# Substitutions in a minibinder against a rubredoxin-like domain

The binder covers a surface made almost entirely of loops, where aromatic rings and a cysteine-bearing turn lie beside lysines and aspartates. This surface belongs to a rubredoxin-like domain-containing protein from the Terrabacteria group. All structures and outcomes here are computed, and nothing rests on a binding measurement.

Target sequence: MAKFLVDYYETYSKSYEVEASSKEEAEEILLEGIREDKYDSPINCSDSWCEVEEINESYLIDGISSCCGYDFGMDMDKAKFCPICGKKLIK

Starting binder sequence: SLRMLIQKYRDRFEENLRNAGFPEFDKVLSDFDIALAEFERLAESGLYSESEIIDIMYNKYQSFDLSEDKGAYIWALLHALTKEHFARLN

The 90-residue minibinder lays helix 4 across target Tyr70, Phe72, Phe81 and Pro83. Helix 3 meets target Lys78, and helix 1 reaches target Ile84. Each variant is made from, and compared with, the baseline, meaning the best design so far.

## Asp55Phe+Glu68Ala

The Asp55Phe+Glu68Ala variant loses much of its predicted affinity. In the baseline, binder Asp55 and Glu68 form salt bridges with target Lys78 and Lys80, respectively. The variant has no reliable bound model, plausibly because both charge pairs are gone, though their separate costs are unknown.

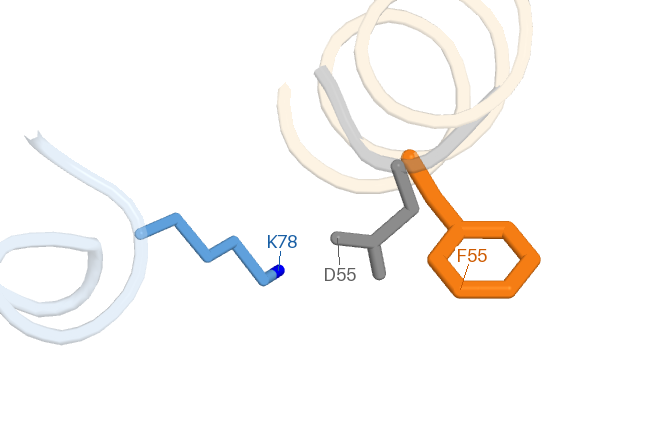
Asp55Phe near target Lys78, laid onto the baseline pose, with the old side chain gray, the new one orange and the target blue. Only one of the repeated predictions is pictured each time, with dashes for its possible hydrogen bonds; the discussion ignores those that don't recur across predictions.

## Ala76Tyr

With Ala76Tyr, the binder's modelled hold on the target loosens sharply. Ala76, on binder helix 4, rests against target Phe81 and Pro83. A phenol ring probably cannot fit where that methyl group sits, and the binder's placement becomes uncertain.

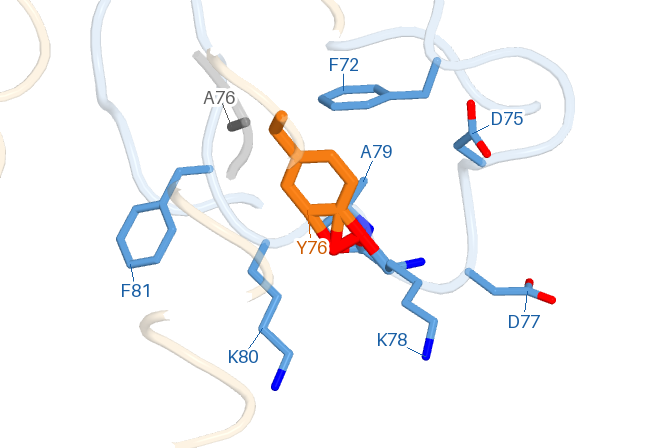
Ala76Tyr among target residues including Phe72, Lys78 and Phe81.

## Tyr73Trp

Following Tyr73Trp, this binder is expected to bind far less tightly. Binder Tyr73 lies against target Phe81 and Gly86. Tryptophan is also aromatic, but its fused rings may be too broad for this spot, and no dependable complex emerges.

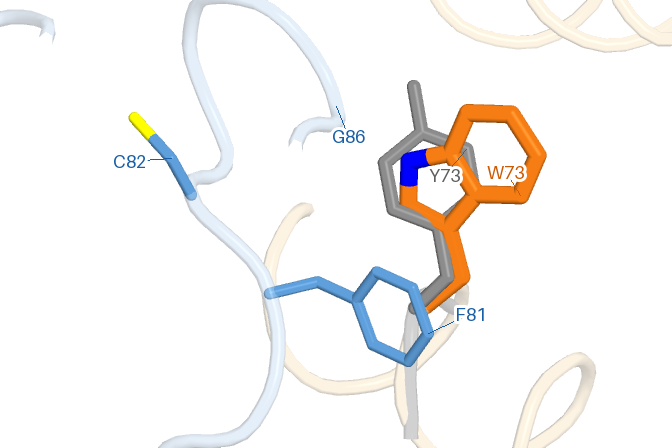
Tyr73Trp beside target Phe81, Cys82 and Gly86.

## Tyr73Phe

Flag on Tyr73Phe: a predicted affinity gain. The ring still touches target Phe81 and Gly86, and Asn16 on binder helix 1 gains contacts with target Cys85 and Gly86. Removing the hydroxyl may let the target's turn settle closer to the binder. This variant becomes the baseline.

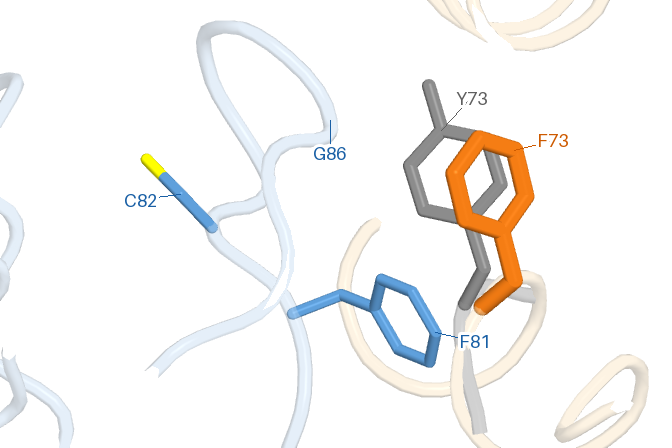
Tyr73Phe beside target Phe81, Cys82 and Gly86.

## Asp69Leu+Ala76Gly

Basically, Asp69Leu+Ala76Gly pushes predicted binding far downward. Binder Asp69 pairs with target Lys80 and Lys88 and touches Phe81, which binder Ala76 also contacts. Leucine removes the charge, while glycine removes a packing methyl and tends to weaken helices. Either could explain why the variant finds no convincing placement.

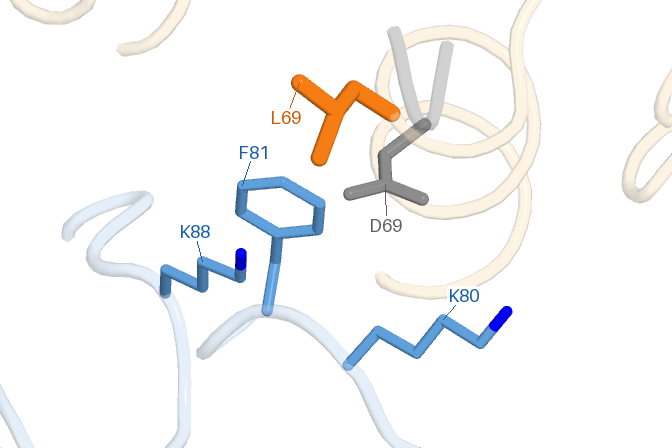
Asp69Leu with target Lys80, Phe81 and Lys88.

## Ile54Arg+Phe73Ser

The Ile54Arg+Phe73Ser variant suffers a large loss of computed affinity. Binder Ile54, on helix 3, only grazes target Asp75, whereas binder Phe73 covers target Phe81 and Gly86. Losing the ring is a plausible cause, but the complex is poorly defined and neither substitution is tested alone.

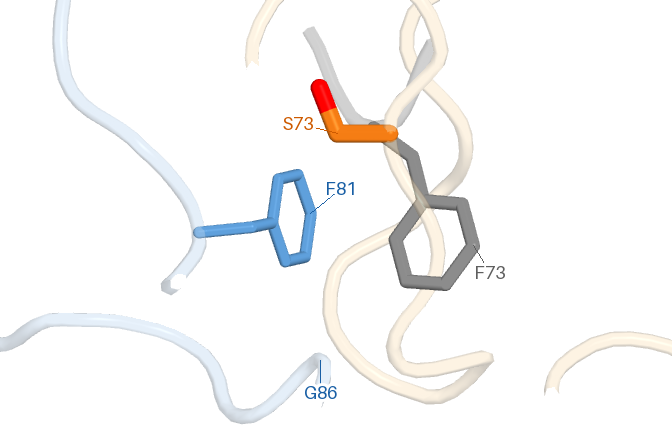
Phe73Ser next to target Phe81 and Gly86.

## Ile54Phe+Asp69Pro

With Ile54Phe+Asp69Pro, the predicted hold loosens greatly. Binder position 54 gains bulk at the interface edge, while proline removes the salt bridges of binder Asp69 and may distort helix 4. No trustworthy pose is available to separate these effects.

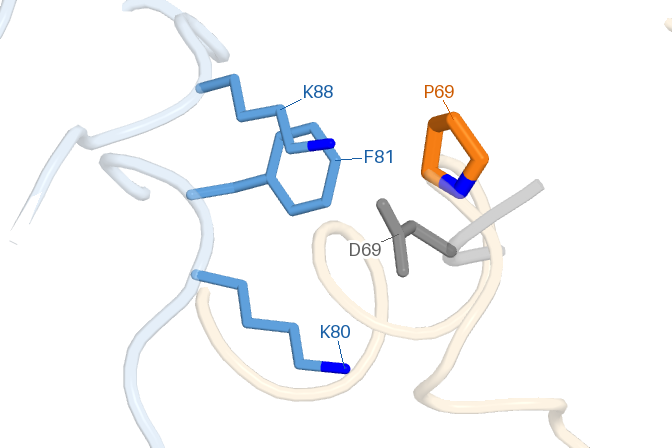
Asp69Pro laid onto the baseline pose, with target Lys80, Phe81 and Lys88.

## Asp65Trp+Leu77Glu

Following Asp65Trp+Leu77Glu, the binder is predicted to bind much more weakly. Binder Asp65 lies in a loop without lasting target contact, and binder Leu77 leans on target Pro83. A carboxylate against that nonpolar ring may be costly, although the variant's placement is uncertain and the loop change could contribute.

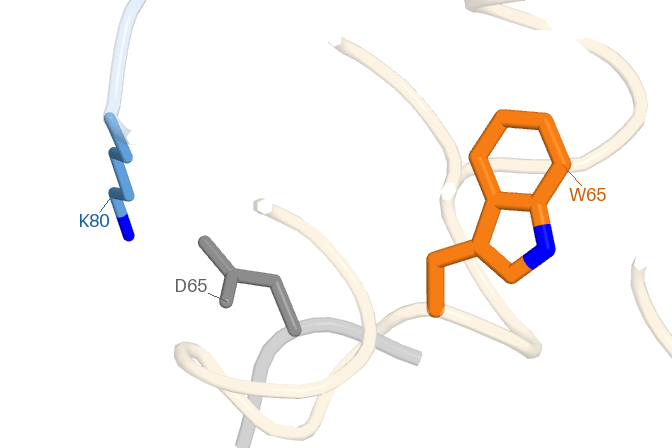
Asp65Trp laid onto the baseline pose, with target Lys80.

## Leu77Ile

Flag on Leu77Ile: essentially no change in predicted affinity. Both isomers touch target Pro83 from binder helix 4, suggesting that this contact tolerates different branching. The baseline keeps leucine.

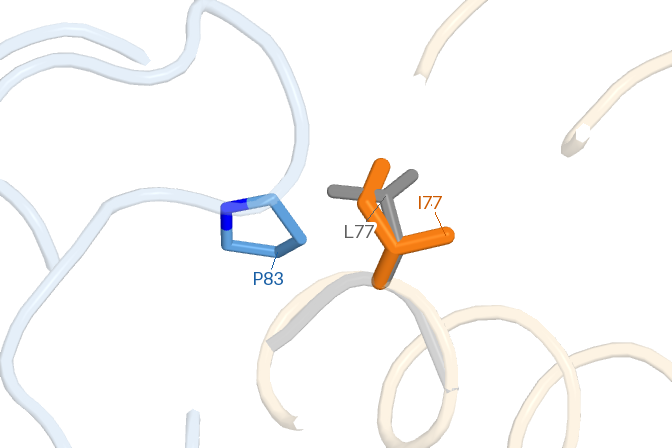
Leu77Ile beside target Pro83.

## Ala80Met

Basically, Ala80Met leaves computed binding where it is. Binder position 80 keeps its backbone hydrogen bond to target Tyr70 and its packing against Tyr70 and Pro83. Methionine also reaches target Ile84, but binder Arg12 loses its contact with that residue and binder Asn16 loses its hydrogen bond to it. The changes may cancel, and alanine stays.

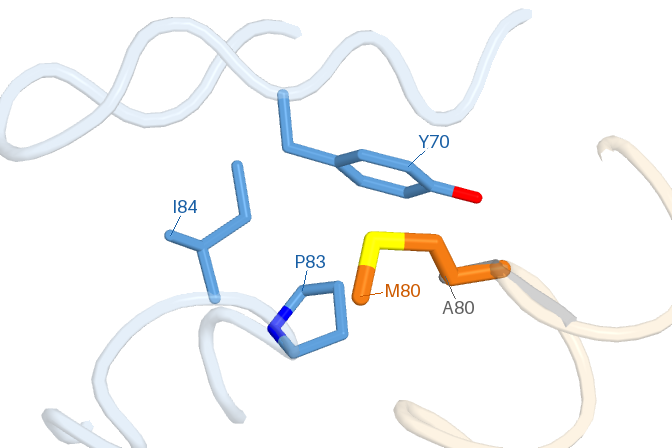
Ala80Met with target Tyr70, Pro83 and Ile84.

## Asp55Gln

The Asp55Gln variant loses predicted affinity heavily. Binder Asp55 sits near the like charge of target Asp75 but pairs with target Lys78. Neutral glutamine gives no reliable complex, suggesting that the salt bridge outweighs any repulsion.

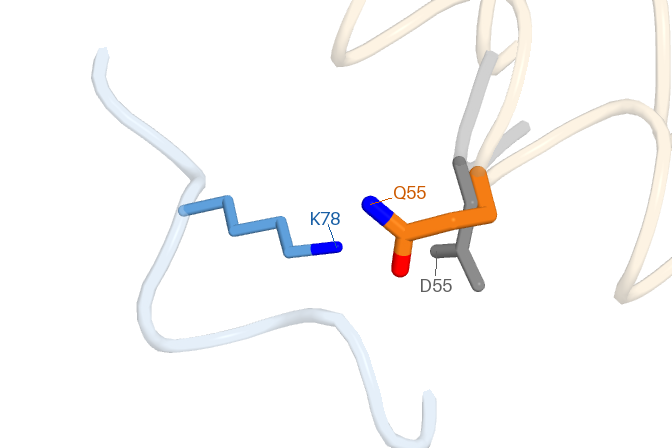
Asp55Gln near target Lys78.

## Asn16Met+Asp69Met

With Asn16Met+Asp69Met, the modelled grip weakens severely. Binder Asn16 hydrogen-bonds to the backbone of target Pro83 and Ile84, and binder Asp69 bridges target Lys80 and Lys88. Methionine can replace neither polar role, which may be why the bound arrangement becomes doubtful.

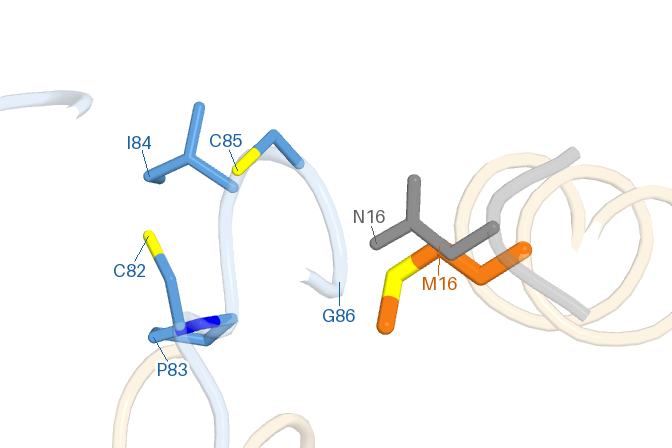
Asn16Met beside the target turn from Cys82 to Gly86.

## Asp65Gln+Phe73Ile

Following Asp65Gln+Phe73Ile, binding is expected to be far weaker. Binder position 65 makes no consistent contact before or after. Binder Ile73 touches target Phe81 but no longer Gly86, and binder Asn16 loses its hydrogen bond to target Ile84 and its contact with Cys85. New packing of binder Glu68 against target Lys80 apparently cannot compensate. A branched side chain may seat the turn less well than a flat ring.

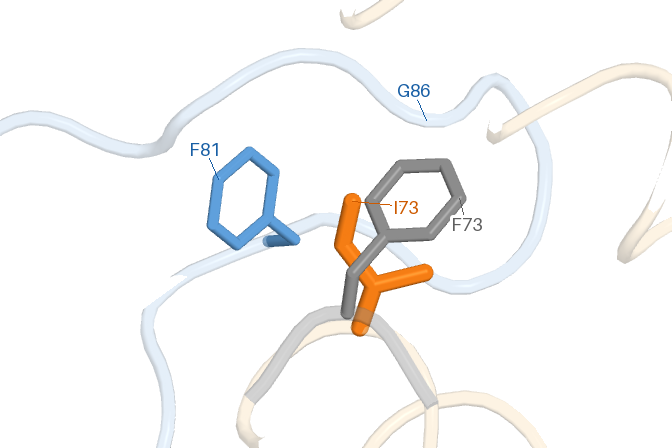
Phe73Ile with target Phe81 and Gly86.

## Ile54His+Ala72Leu

Flag on Ile54His+Ala72Leu: a large predicted affinity loss. Binder Ile54 is peripheral, while binder Ala72 tucks against target Lys80 and Phe81. Leucine may crowd them, but without a credible pose or separate variants, the histidine cannot be excluded as a cause.

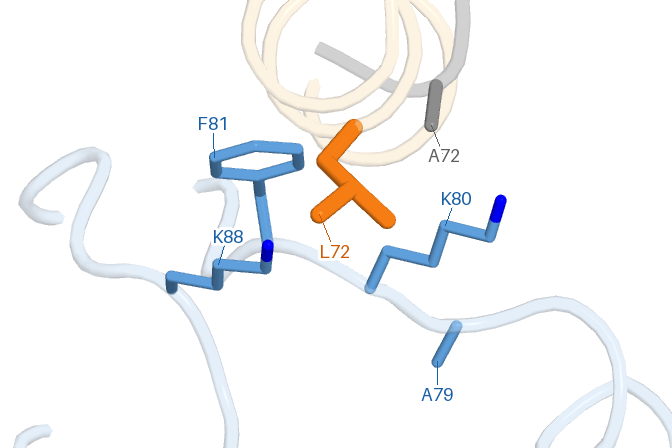
Ala72Leu laid onto the baseline pose, with target Ala79, Lys80, Phe81 and Lys88.

## Asp69Lys

Basically, Asp69Lys drives modelled binding steeply downward. The acid that pairs with target Lys80 and Lys88 becomes a positive charge, and the binder has no well-defined placement. Lost attraction and added repulsion are likely reasons, consistent with the other variants that remove this aspartate.

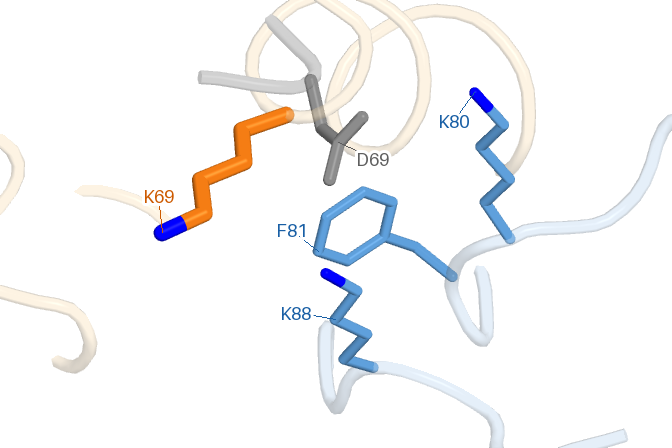
Asp69Lys laid onto the baseline pose, with target Lys80, Phe81 and Lys88.

## Tyr58Trp+Leu77His

The Tyr58Trp+Leu77His variant gains predicted affinity. Position 58 on binder helix 3 still lies against target Lys78, and binder position 77 against target Pro83. Tryptophan may offer the lysine a broader face, and histidine may stack on the proline, but the unchanged contacts neither explain the gain nor assign it. Both substitutions enter the baseline.

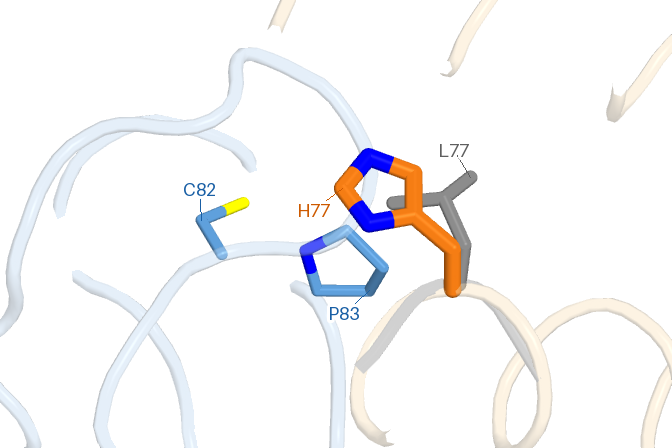
Leu77His beside target Cys82 and Pro83.

## Asn16Met

With Asn16Met, the computed hold loosens. Binder Asn16 hydrogen-bonds to the backbone of target Ile84 and touches Cys85 and Gly86. Methionine instead lies against target Pro83, Ile84 and Cys85, while binder Arg12 loses its contact with Ile84. Nonpolar packing seems a poor exchange for the hydrogen bond, and asparagine stays.

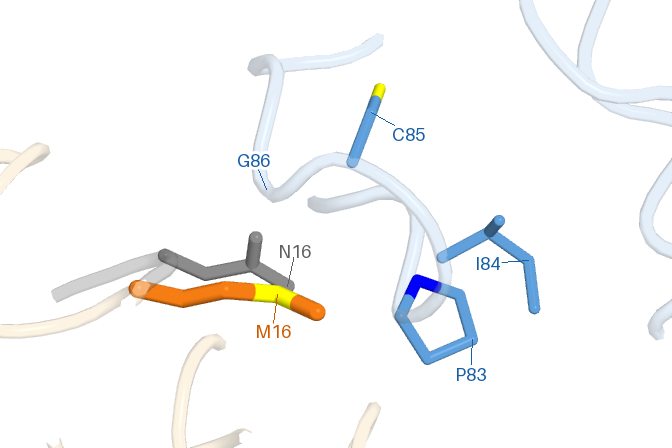
Asn16Met with target Pro83, Ile84, Cys85 and Gly86.

## Ala76Leu

Following Ala76Leu, this binder is predicted to bind less tightly. Leucine keeps alanine's contacts with target Phe72 and Phe81, adds Ala79 and Lys80, and loses Pro83. Binder Asp69 also loses its salt bridge to target Lys88, and binder Trp75 parts from target Phe72. The extra bulk probably displaces its neighbors, and the baseline is unchanged.

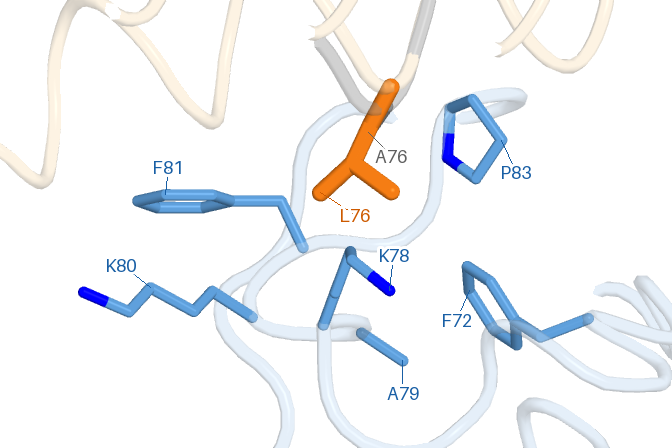
Ala76Leu among target residues including Phe72, Lys80, Phe81 and Pro83.

## The top-ranked design

The best design in the series carries Tyr58Trp+Tyr73Phe+Leu77His, and its predicted binding is far better than that of the start, with a confidently modelled interface.

Final binder sequence: SLRMLIQKYRDRFEENLRNAGFPEFDKVLSDFDIALAEFERLAESGLYSESEIIDIMWNKYQSFDLSEDKGAFIWAHLHALTKEHFARLN

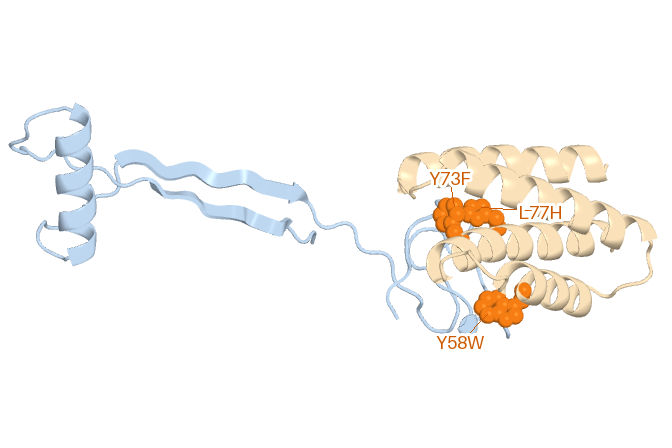
The final complex, with the target pale blue, the binder pale orange and the side chains that differ from the start as orange spheres.

## What this target wants from a binder

The predictions favor a closely seated helix 4. Binder Ala72 and Ala76 face target Phe81 and appear best kept small, with direct evidence at position 76. At binder position 73, phenylalanine outranks tyrosine and tryptophan. Binder Trp75 and His79 both contact target Phe72 and Asp75, and His79 hydrogen-bonds to target Tyr70 and Asp75, though neither binder position is varied.

Around this center, the models favor acids facing lysines: binder Asp55 for target Lys78, and binder Asp69 for target Lys80 and Lys88, with binder Glu68 also pairing with Lys80. They prefer a hydrogen-bonding asparagine at binder position 16, and Trp58 with His77 as a pair. Isoleucine at 77 and methionine at 80 are tolerated without gain.

The predictions argue against neutralizing Asp55, reversing the charge of Asp69, enlarging Ala76, or trading the Asn16 hydrogen bond for nonpolar contact.